The target is the alpha subunit of a bacterial sulfopyruvate decarboxylase.

Target sequence: MIDGDEFVQSLQAMGVNFFTGVPDSILGGIIAELMNRGLYIPAVREDEAVGMAAGAYMAGKMPAVLMQNSGLGTSLNTLISLNMIYRQPCILIVSWRGYGGKDAPEHLIMGQVLPQFLDTMTIPHRTLSEKTAKEDFAWVADVYHNRRIPVALLITKGVVKGLHP

Starting minibinder: GIDEYDDEMFRHVIDAFASFYYRNPGNKELEKILRYLLKSKRFRRVLKRFIRENGVDVEEDDDDDDELIEAMYRAARKRARRLV

Computed backbone of the complex, before any changes:
């Protein structure tokens, strides 16, 4: 598993300097490390987080937004109608609830369709693998800088070390 | 730059900041971003519209950043109470 500290260092190394989002347990280790560093700006709603990231980008920041996959639905109008049209990149760190059909019932449908949902929004995406993590982060940075559109890094259960008591 | 954005994009950003202020007044990182955006005359105009829409008086020629930030915070609080 990738440590939360290691994950945050990888984002900072590519230039990410604004972090917001809505918590999810799969992202817990990342969020805990961001809070420990004083970097996490919590949002109540995912569309709020995307809006704050847009303001940060306008001010010269490189934003990342953390959310669970259902938060893409909450943010759909913003991502399609504003971020894509005005070429507002942001790095979406998306927990893949329902991956492999293993989750609470309310996550199973979105879990099955998540890649198709992102493809419909024309949002490039990659699922983080511990074995290829360096290449995965480099790809995210390339899309962010060279295509200047939202890009999603998908996090499945067990890839990033969780917040452990 | 910042001049490439229109009123609708700025309003989306203002709506998000207003929602956040309700819970986290005095966040220095977001205030720093807001002060950068206030360098835009268009952003100031859209912000004044948001402020008036939420029942807070602001003069059309008010260009004091501290007063606009205070008025935005008051407007954000009024909006948040209306949504409850």
């Amino acid at each position: 598993m990738i440590d939360g500290d290691e994950f945050v260092q990888s984002l900072q190394a590519m230039g990410v300097n604004f972090f917001t989002g809505v918590p999810d347990s799969i992202l817990g280790g990342i969020i805990a490390e961001l809070m420990n560093r004083g970097l996490y700006i919590p949002a109540v709603r995912e569309d709020e987080a995307v809006g704050m990231a847009a303001g940060a980008y306008m001010a010269g920041k490189m934003p990342a937004v953390l959310m669970q996959n259902s938060g893409l639905g909450t943010s759909l109008n913003t991502l399609i109608s504003l971020n894509m049209i005005y070429r507002q990149p942001c790095i979406l760190i998306v927990s893949w609830r329902g991956y492999g059909g293993k989750d609470a019932p309310e996550h199973l449908i979105m879990g099955q369709v998540l890649p198709q949902f992102l493809d419909t929004m024309t949002i490039p995406h990659r699922t983080l693998s511990e074995k290829t993590a360096k290449e995965d982060f480099a790809w995210v940075a390339d899309v962010y800088h060279n295509r200047r559109i939202p890009v999603a890094l998908l996090i499945t259960k067990g890839v990033v070390k969780g917040l452990h008591p | 730059g910042i001049d490439e954005y229109d009123d609708e994009m700025f309003r989306h950003v203002i709506d998000a900041f207003a929602s956040f202020y309700y819970r986290n007044p005095g966040n220095k990182e977001l205030e720093k971003i807001l002060r950068y955006l206030l360098k835009s005359k268009r952003f100031r105009r859209v912000l004044k519209r948001f402020i008036r829409e939420n029942g807070v008086d602001v003069e059309e020629d008010d260009d004091d950043d501290d007063e606009l930030i205070e008025a935005m915070y008051r407007a954000a609080r009024k909006r948040a109470r209306r949504l409850v």

All structures and binding effects here are predictions, not measurements, and may be mistaken.

The first candidate carries E8I in the binder's first helix, where E8 only grazes target L82. Predicted affinity is lower, and the starting sequence remains the working design. I8 brushes target Y86 instead, while binder Y5 loses its hydrogen bond and packing with target Q88. The isoleucine seems to find little to cover, though the contacts do not fully explain the drop.

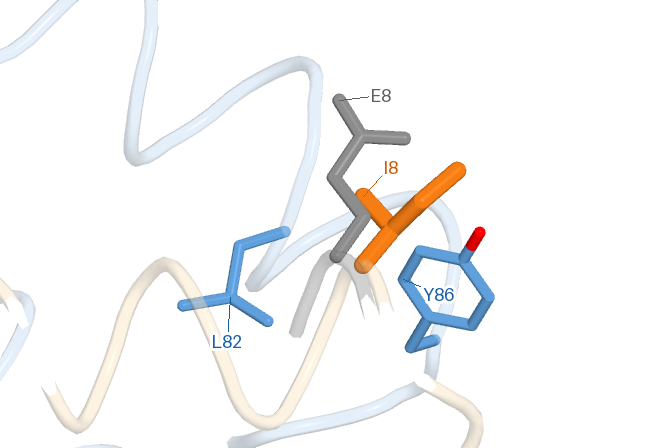
E8I near target L82 and Y86, with the old side chain in gray, the new one in orange and target residues in blue. Here and below, any dashes link polar atoms that lie close in one sampled model; the text goes by what most predictions agree on, which may be fewer bonds.

I33F edits the second helix, where I33 rests against target F18, A56 and A59. This candidate comes out far behind in the prediction and is dropped. It cannot be placed reliably on the target, so its contacts are unknown. A rigid ring may be too large for the space the isoleucine fills.

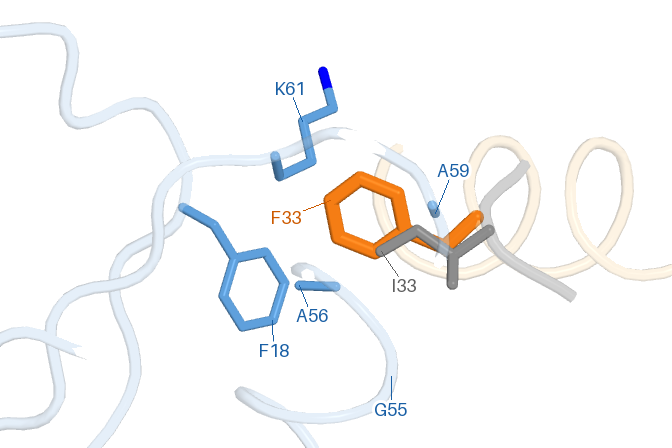
I33F among target F18, G55, A56, A59 and K61.

F10M, H12N and I33Y come together. Binder F10 lies against target M58, H12 against target G51, T78 and L82, and I33 against target F18, A56 and A59. The combination underperforms in silico and is not kept. M10 has no stable partner, and N12 only skims target T78. Y33 meets target F18 and K61 but leaves the alanines, and binder E29 loses its contact with F18 and its salt bridge to K61. An aromatic ring again looks awkward at 33, but any of the edits could contribute.

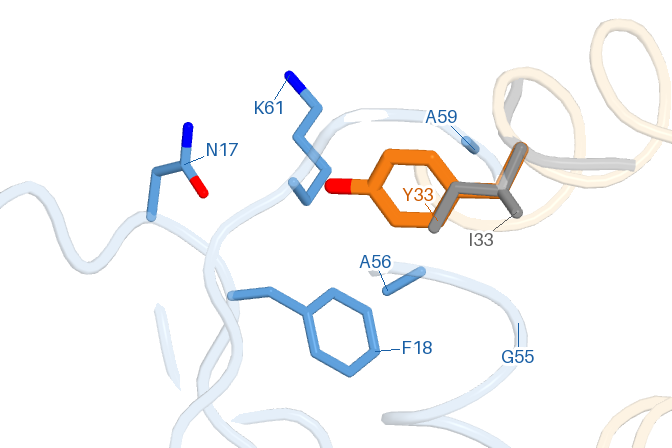
I33Y with target N17, F18, G55, A56, A59 and K61.

K32D reverses a charge on the second helix, where binder K32 sits near the likewise positive target K61. The edit is expected to enhance affinity and enters the working design. D32 makes no lasting contact with the target, and binder E29 loses its packing against target I41. The gain therefore probably comes from relieving repulsion between the lysines, which requires no new contact.

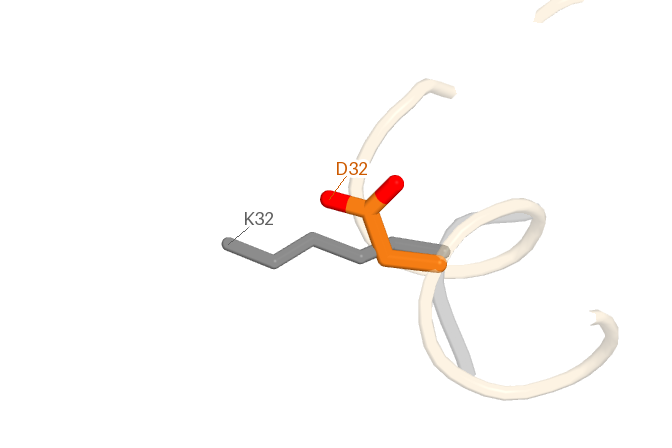
K32D, with no target residue near enough to be drawn.

The next candidate combines E4H, D6N and L37Y. In the binder's opening loop, E4 grazes target Y86 and D6 hydrogen-bonds to it, while L37 in the second helix leans on target M58. Predicted affinity is much lower, so the edits are discarded. H4 has no consistent partner, and N6 only brushes Y86. Y37 keeps M58 and hydrogen-bonds to the backbone of target G55. Binder F20 gains contacts, but binder M9 loses target M58 and binder H12 loses target G51 and T78. The bulkier tyrosine may shift the first helix, although its effect cannot be separated from the loop edits.

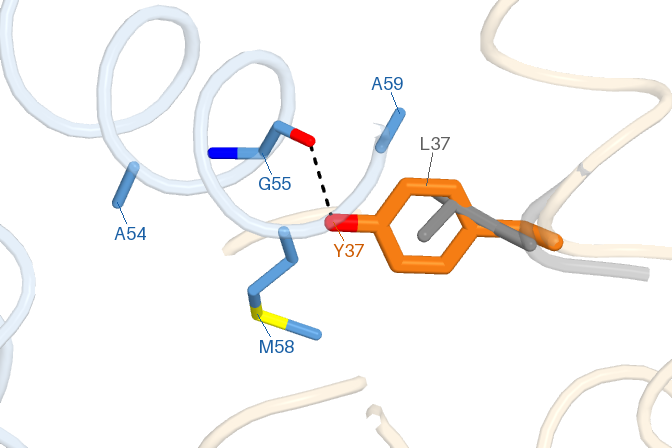
L37Y beside target A54, G55, M58 and A59.

Y5D replaces a loop tyrosine that lies across target M58, Y86 and Q88 and hydrogen-bonds to Q88. The candidate comes out behind in the prediction, and Y5 stays. D5 holds no contact with the target, and packing rearranges along the first helix, with binder H12 again leaving target G51 and T78. A short, charged side chain probably cannot cover the largely nonpolar surface that the ring spans.

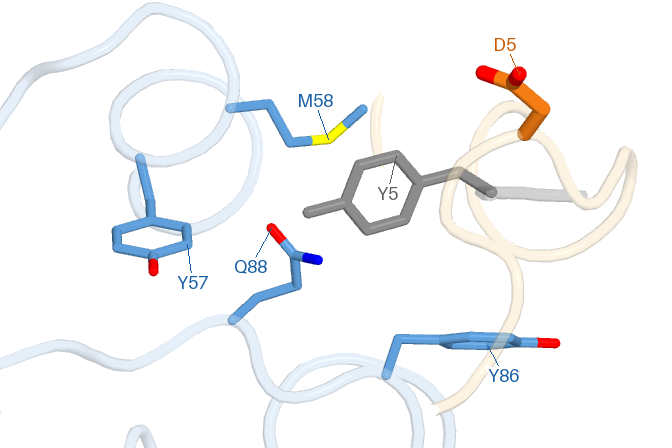
Y5D with target Y57, M58, Y86 and Q88.

In F10L, the residue replaced is a phenylalanine that rests on target M58. Predicted affinity is about the same, and the working design keeps F10. L10 also rests on M58, while binder H12 loses touch with target G51. This contact appears not to need an aromatic ring.

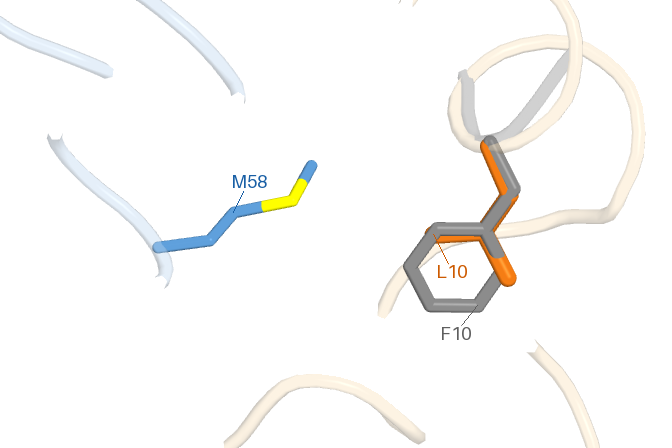
F10L next to target M58.

D6P changes the loop aspartate that hydrogen-bonds to target Y86. It outperforms the working design in silico and is carried forward with K32D. P6 sits against Y86, while binder Y5 gives up its hydrogen bond and packing with target Q88. Proline pairs well with aromatic rings and restricts the backbone, and either property could outweigh the lost hydrogen bonds.

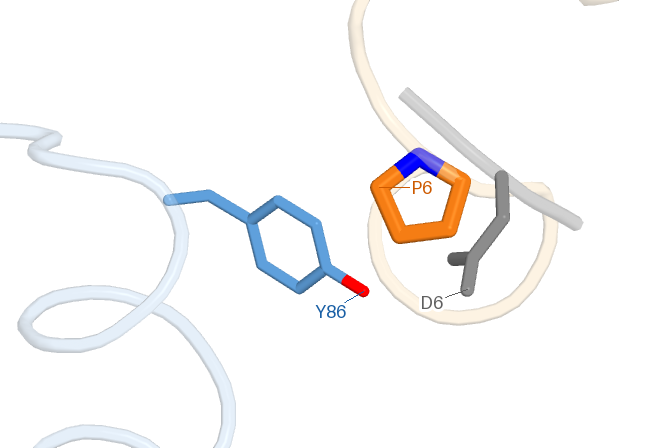
D6P next to target Y86.

At the far end of the first helix, R23M replaces an arginine that contacts target V44 and forms a salt bridge with target E48. The edit is expected to reduce affinity and is left out. M23 lies against target P42 and V44. Binder S19 gains a hydrogen bond to E48 and binder Y5 regains target Q88, but binder F17 and F20 lose target G55 and P42, respectively. Removing the positive charge near E48 is a plausible cause, perhaps along with the looser packing.

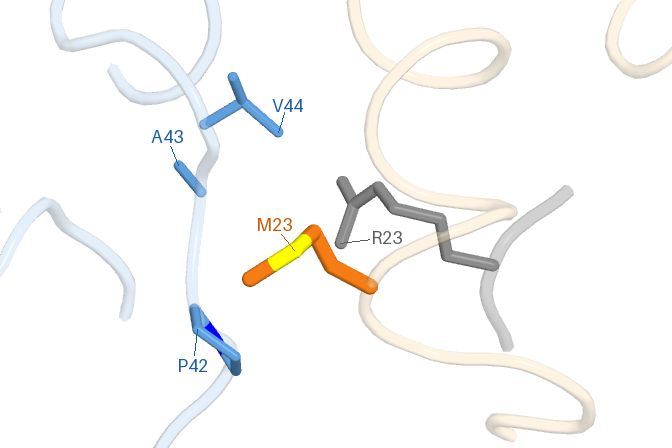
R23M near target P42, A43 and V44, with the old binder laid onto the new pose.

Another candidate joins E8K, A16G and Y36F. Binder E8 now rests on target L82, A16 fits against target E48, G51 and M52, and Y36 covers target M58 and A59. Predicted affinity is lower, and none of the edits is kept. F36 preserves the tyrosine's contacts, but K8 only skims target N77 and L82, and G16 hardly reaches E48 and M52. Binder R23 also loses its salt bridge. Glycine removes a snug methyl group and tends to destabilize helices, making A16G a reasonable but unproven suspect.

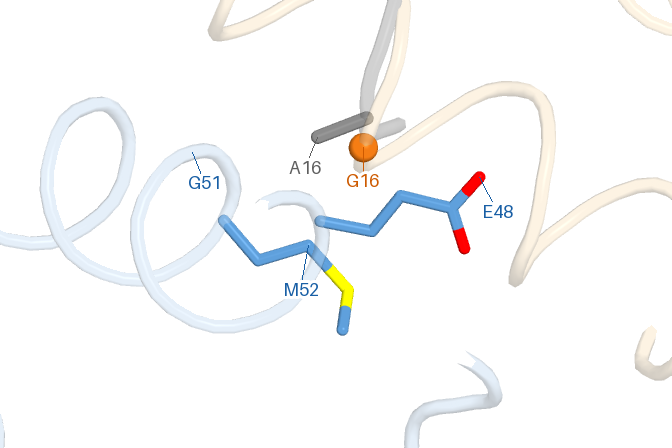
A16G facing target E48, G51 and M52.

F17K, R23L and L30M are made together. Binder F17 covers target M52 and G55, R23 meets target V44 and pairs with E48, and L30 touches target I41. In silico the candidate underperforms by a wide margin, leaving the working design unchanged. K17 and L23 make only glancing contact with M52 and V44, respectively, although M30 reaches target F18, I41 and M52. Placing a charge over a nonpolar patch and losing the salt bridge may both hurt, but their shares are unknown.

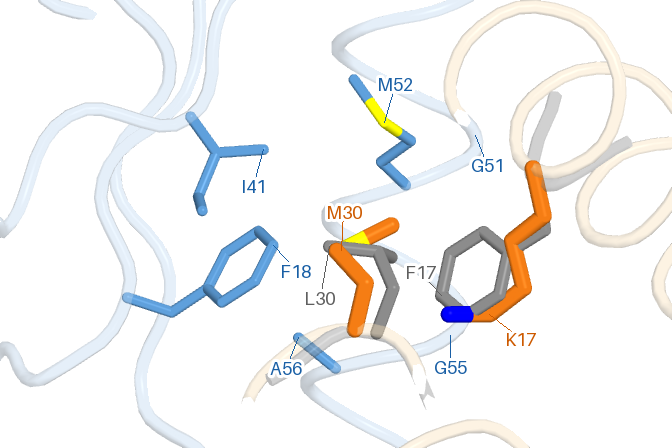
L30M and F17K with target F18, I41, G51, M52, G55 and A56.

Y5V, E8W and I33Q span the loop and both contacting helices. Binder Y5 lies on target M58 and Y86, E8 on target L82, and I33 on target F18, A56, A59 and K61. The prediction puts this candidate far behind, and it is set aside. No dependable model of the complex emerges, so contacts cannot explain the result. It fits the earlier setbacks at all three positions without singling one out.

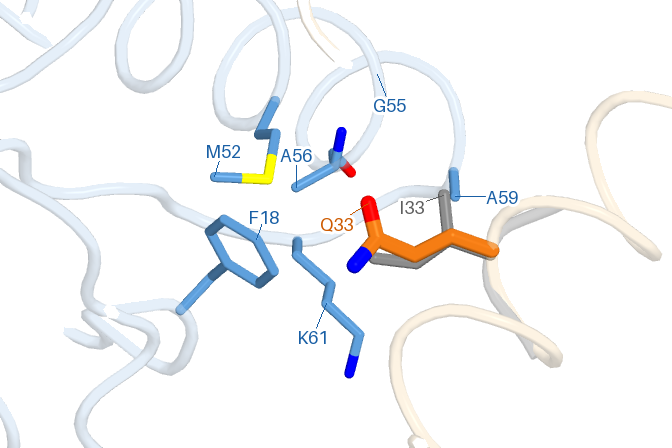
I33Q near target F18, M52, G55, A56, A59 and K61, with the variant laid onto the earlier design's pose.

Next come M9L, F20G and R79M. Binder M9 contacts target M58, L82 and Q88. Binder F20 lies against target I41, P42 and M52 and makes a backbone hydrogen bond to E48, while R79, in the binder's fourth helix, has no regular target partner. Predicted affinity is higher, and all three edits join the working design. L9 keeps the methionine's partners and adds target Y86, G20 just grazes M52, and M79 still has no partner. Binder Y5 recovers its hydrogen bond to Q88, and binder S19 hydrogen-bonds to E48 as the R23 salt bridge disappears. Leucine may fit better, or removing the ring may let the helix settle differently, but no single edit can take the credit.

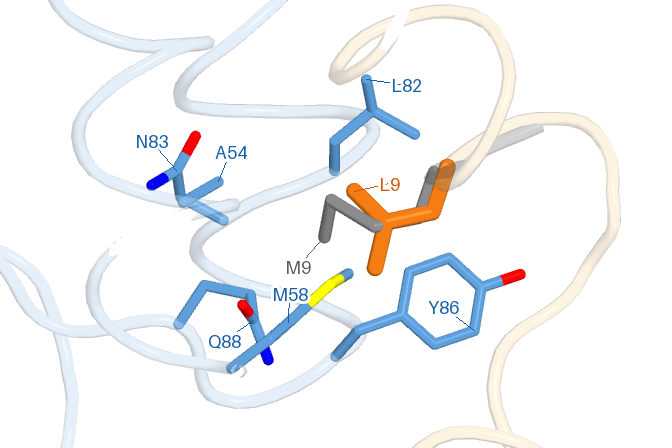
M9L among target A54, M58, L82, N83, Y86 and Q88.

Y36K replaces a second-helix tyrosine that now touches only target A59. The candidate comes out level in the prediction, and Y36 is retained. K36 also contacts A59, and binder L37 picks up target G55. The hydrocarbon stem of lysine can probably supply the modest packing this position offers.

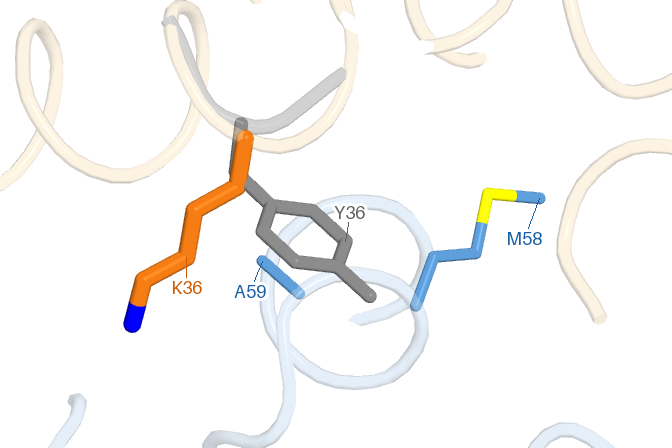
Y36K beside target M58 and A59.

L30Q edits a leucine that now nestles against target F18 and I41. It is expected to reduce affinity sharply and is not adopted. Q30 keeps only I41, while binder L9 loses target Y86 and binder F17 loses target G55. Glutamine is close to leucine in size, so the likely problem is a polar amide facing hydrophobic side chains that cannot hydrogen-bond with it.

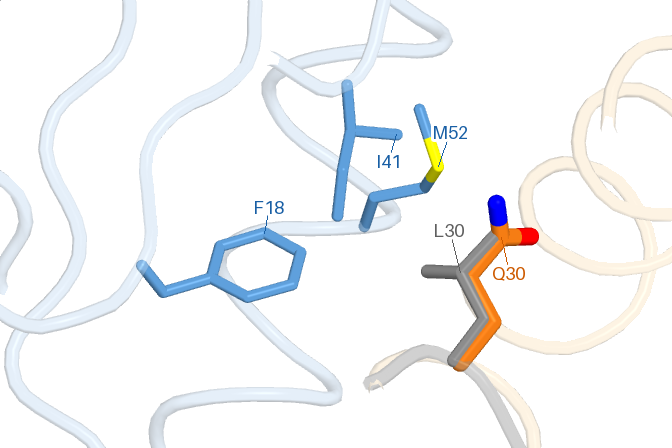
L30Q with target F18, I41 and M52.

L30K replaces the same leucine, with its contacts to target F18 and I41. Predicted affinity is again much lower, and L30 stays. K30 reaches target I41 and M52 but not F18. Binder F17 loses target G55, and binder N24 loses its hydrogen bond to the backbone of target P42. Together with L30Q, this suggests that the site needs a nonpolar side chain that reaches F18.

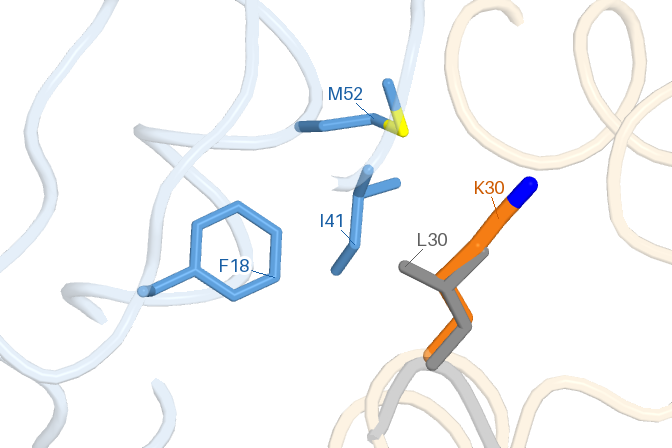
L30K with target F18, I41 and M52.

The best design overall carries D6P, M9L, F20G, K32D and R79M. It comes out far ahead of the start in the prediction, and its interface is modelled with confidence.

Final sequence: GIDEYPDELFRHVIDAFASGYYRNPGNKELEDILRYLLKSKRFRRVLKRFIRENGVDVEEDDDDDDELIEAMYRAARKMARRLV

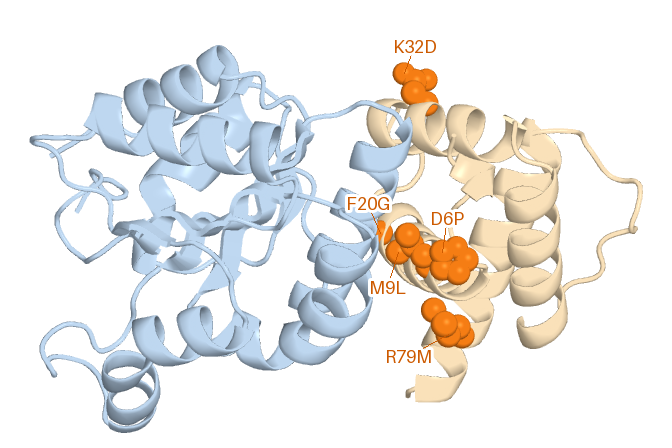
The final complex, with the target in pale blue, the binder in pale orange and the side chains that differ from the start as orange spheres.

Against this target, the predictions favor closely fitted nonpolar side chains along two binder helices. On the first, L9, F10, V13, A16 and F17 cover the target helix from G51 to M58, with H12 reaching target T78 and L82. On the second, L30 and I33 cover the patch formed by target F18, I41, A56 and A59, and L37 meets target M58. In the opening loop, tyrosine at 5 and proline at 6 suit the surface around target Y86. Binder position 10 tolerates leucine, 36 tolerates lysine, and 20 can do without its ring, at least alongside M9L and R79M.

Around this core, the predictions favor complementary polar groups: binder E29 opposite target K61, binder N24 by the backbone of target P42, and binder R23 or S19 by target E48, with arginine preferred over methionine at 23. They argue against lysine at binder position 32, polar or charged residues at 30, aromatic rings at 33, aspartate at 5 and isoleucine at 8. Asparagine at 12, glycine at 16, lysine at 17 and tyrosine at 37 are also suspect, though they appear only in combined edits.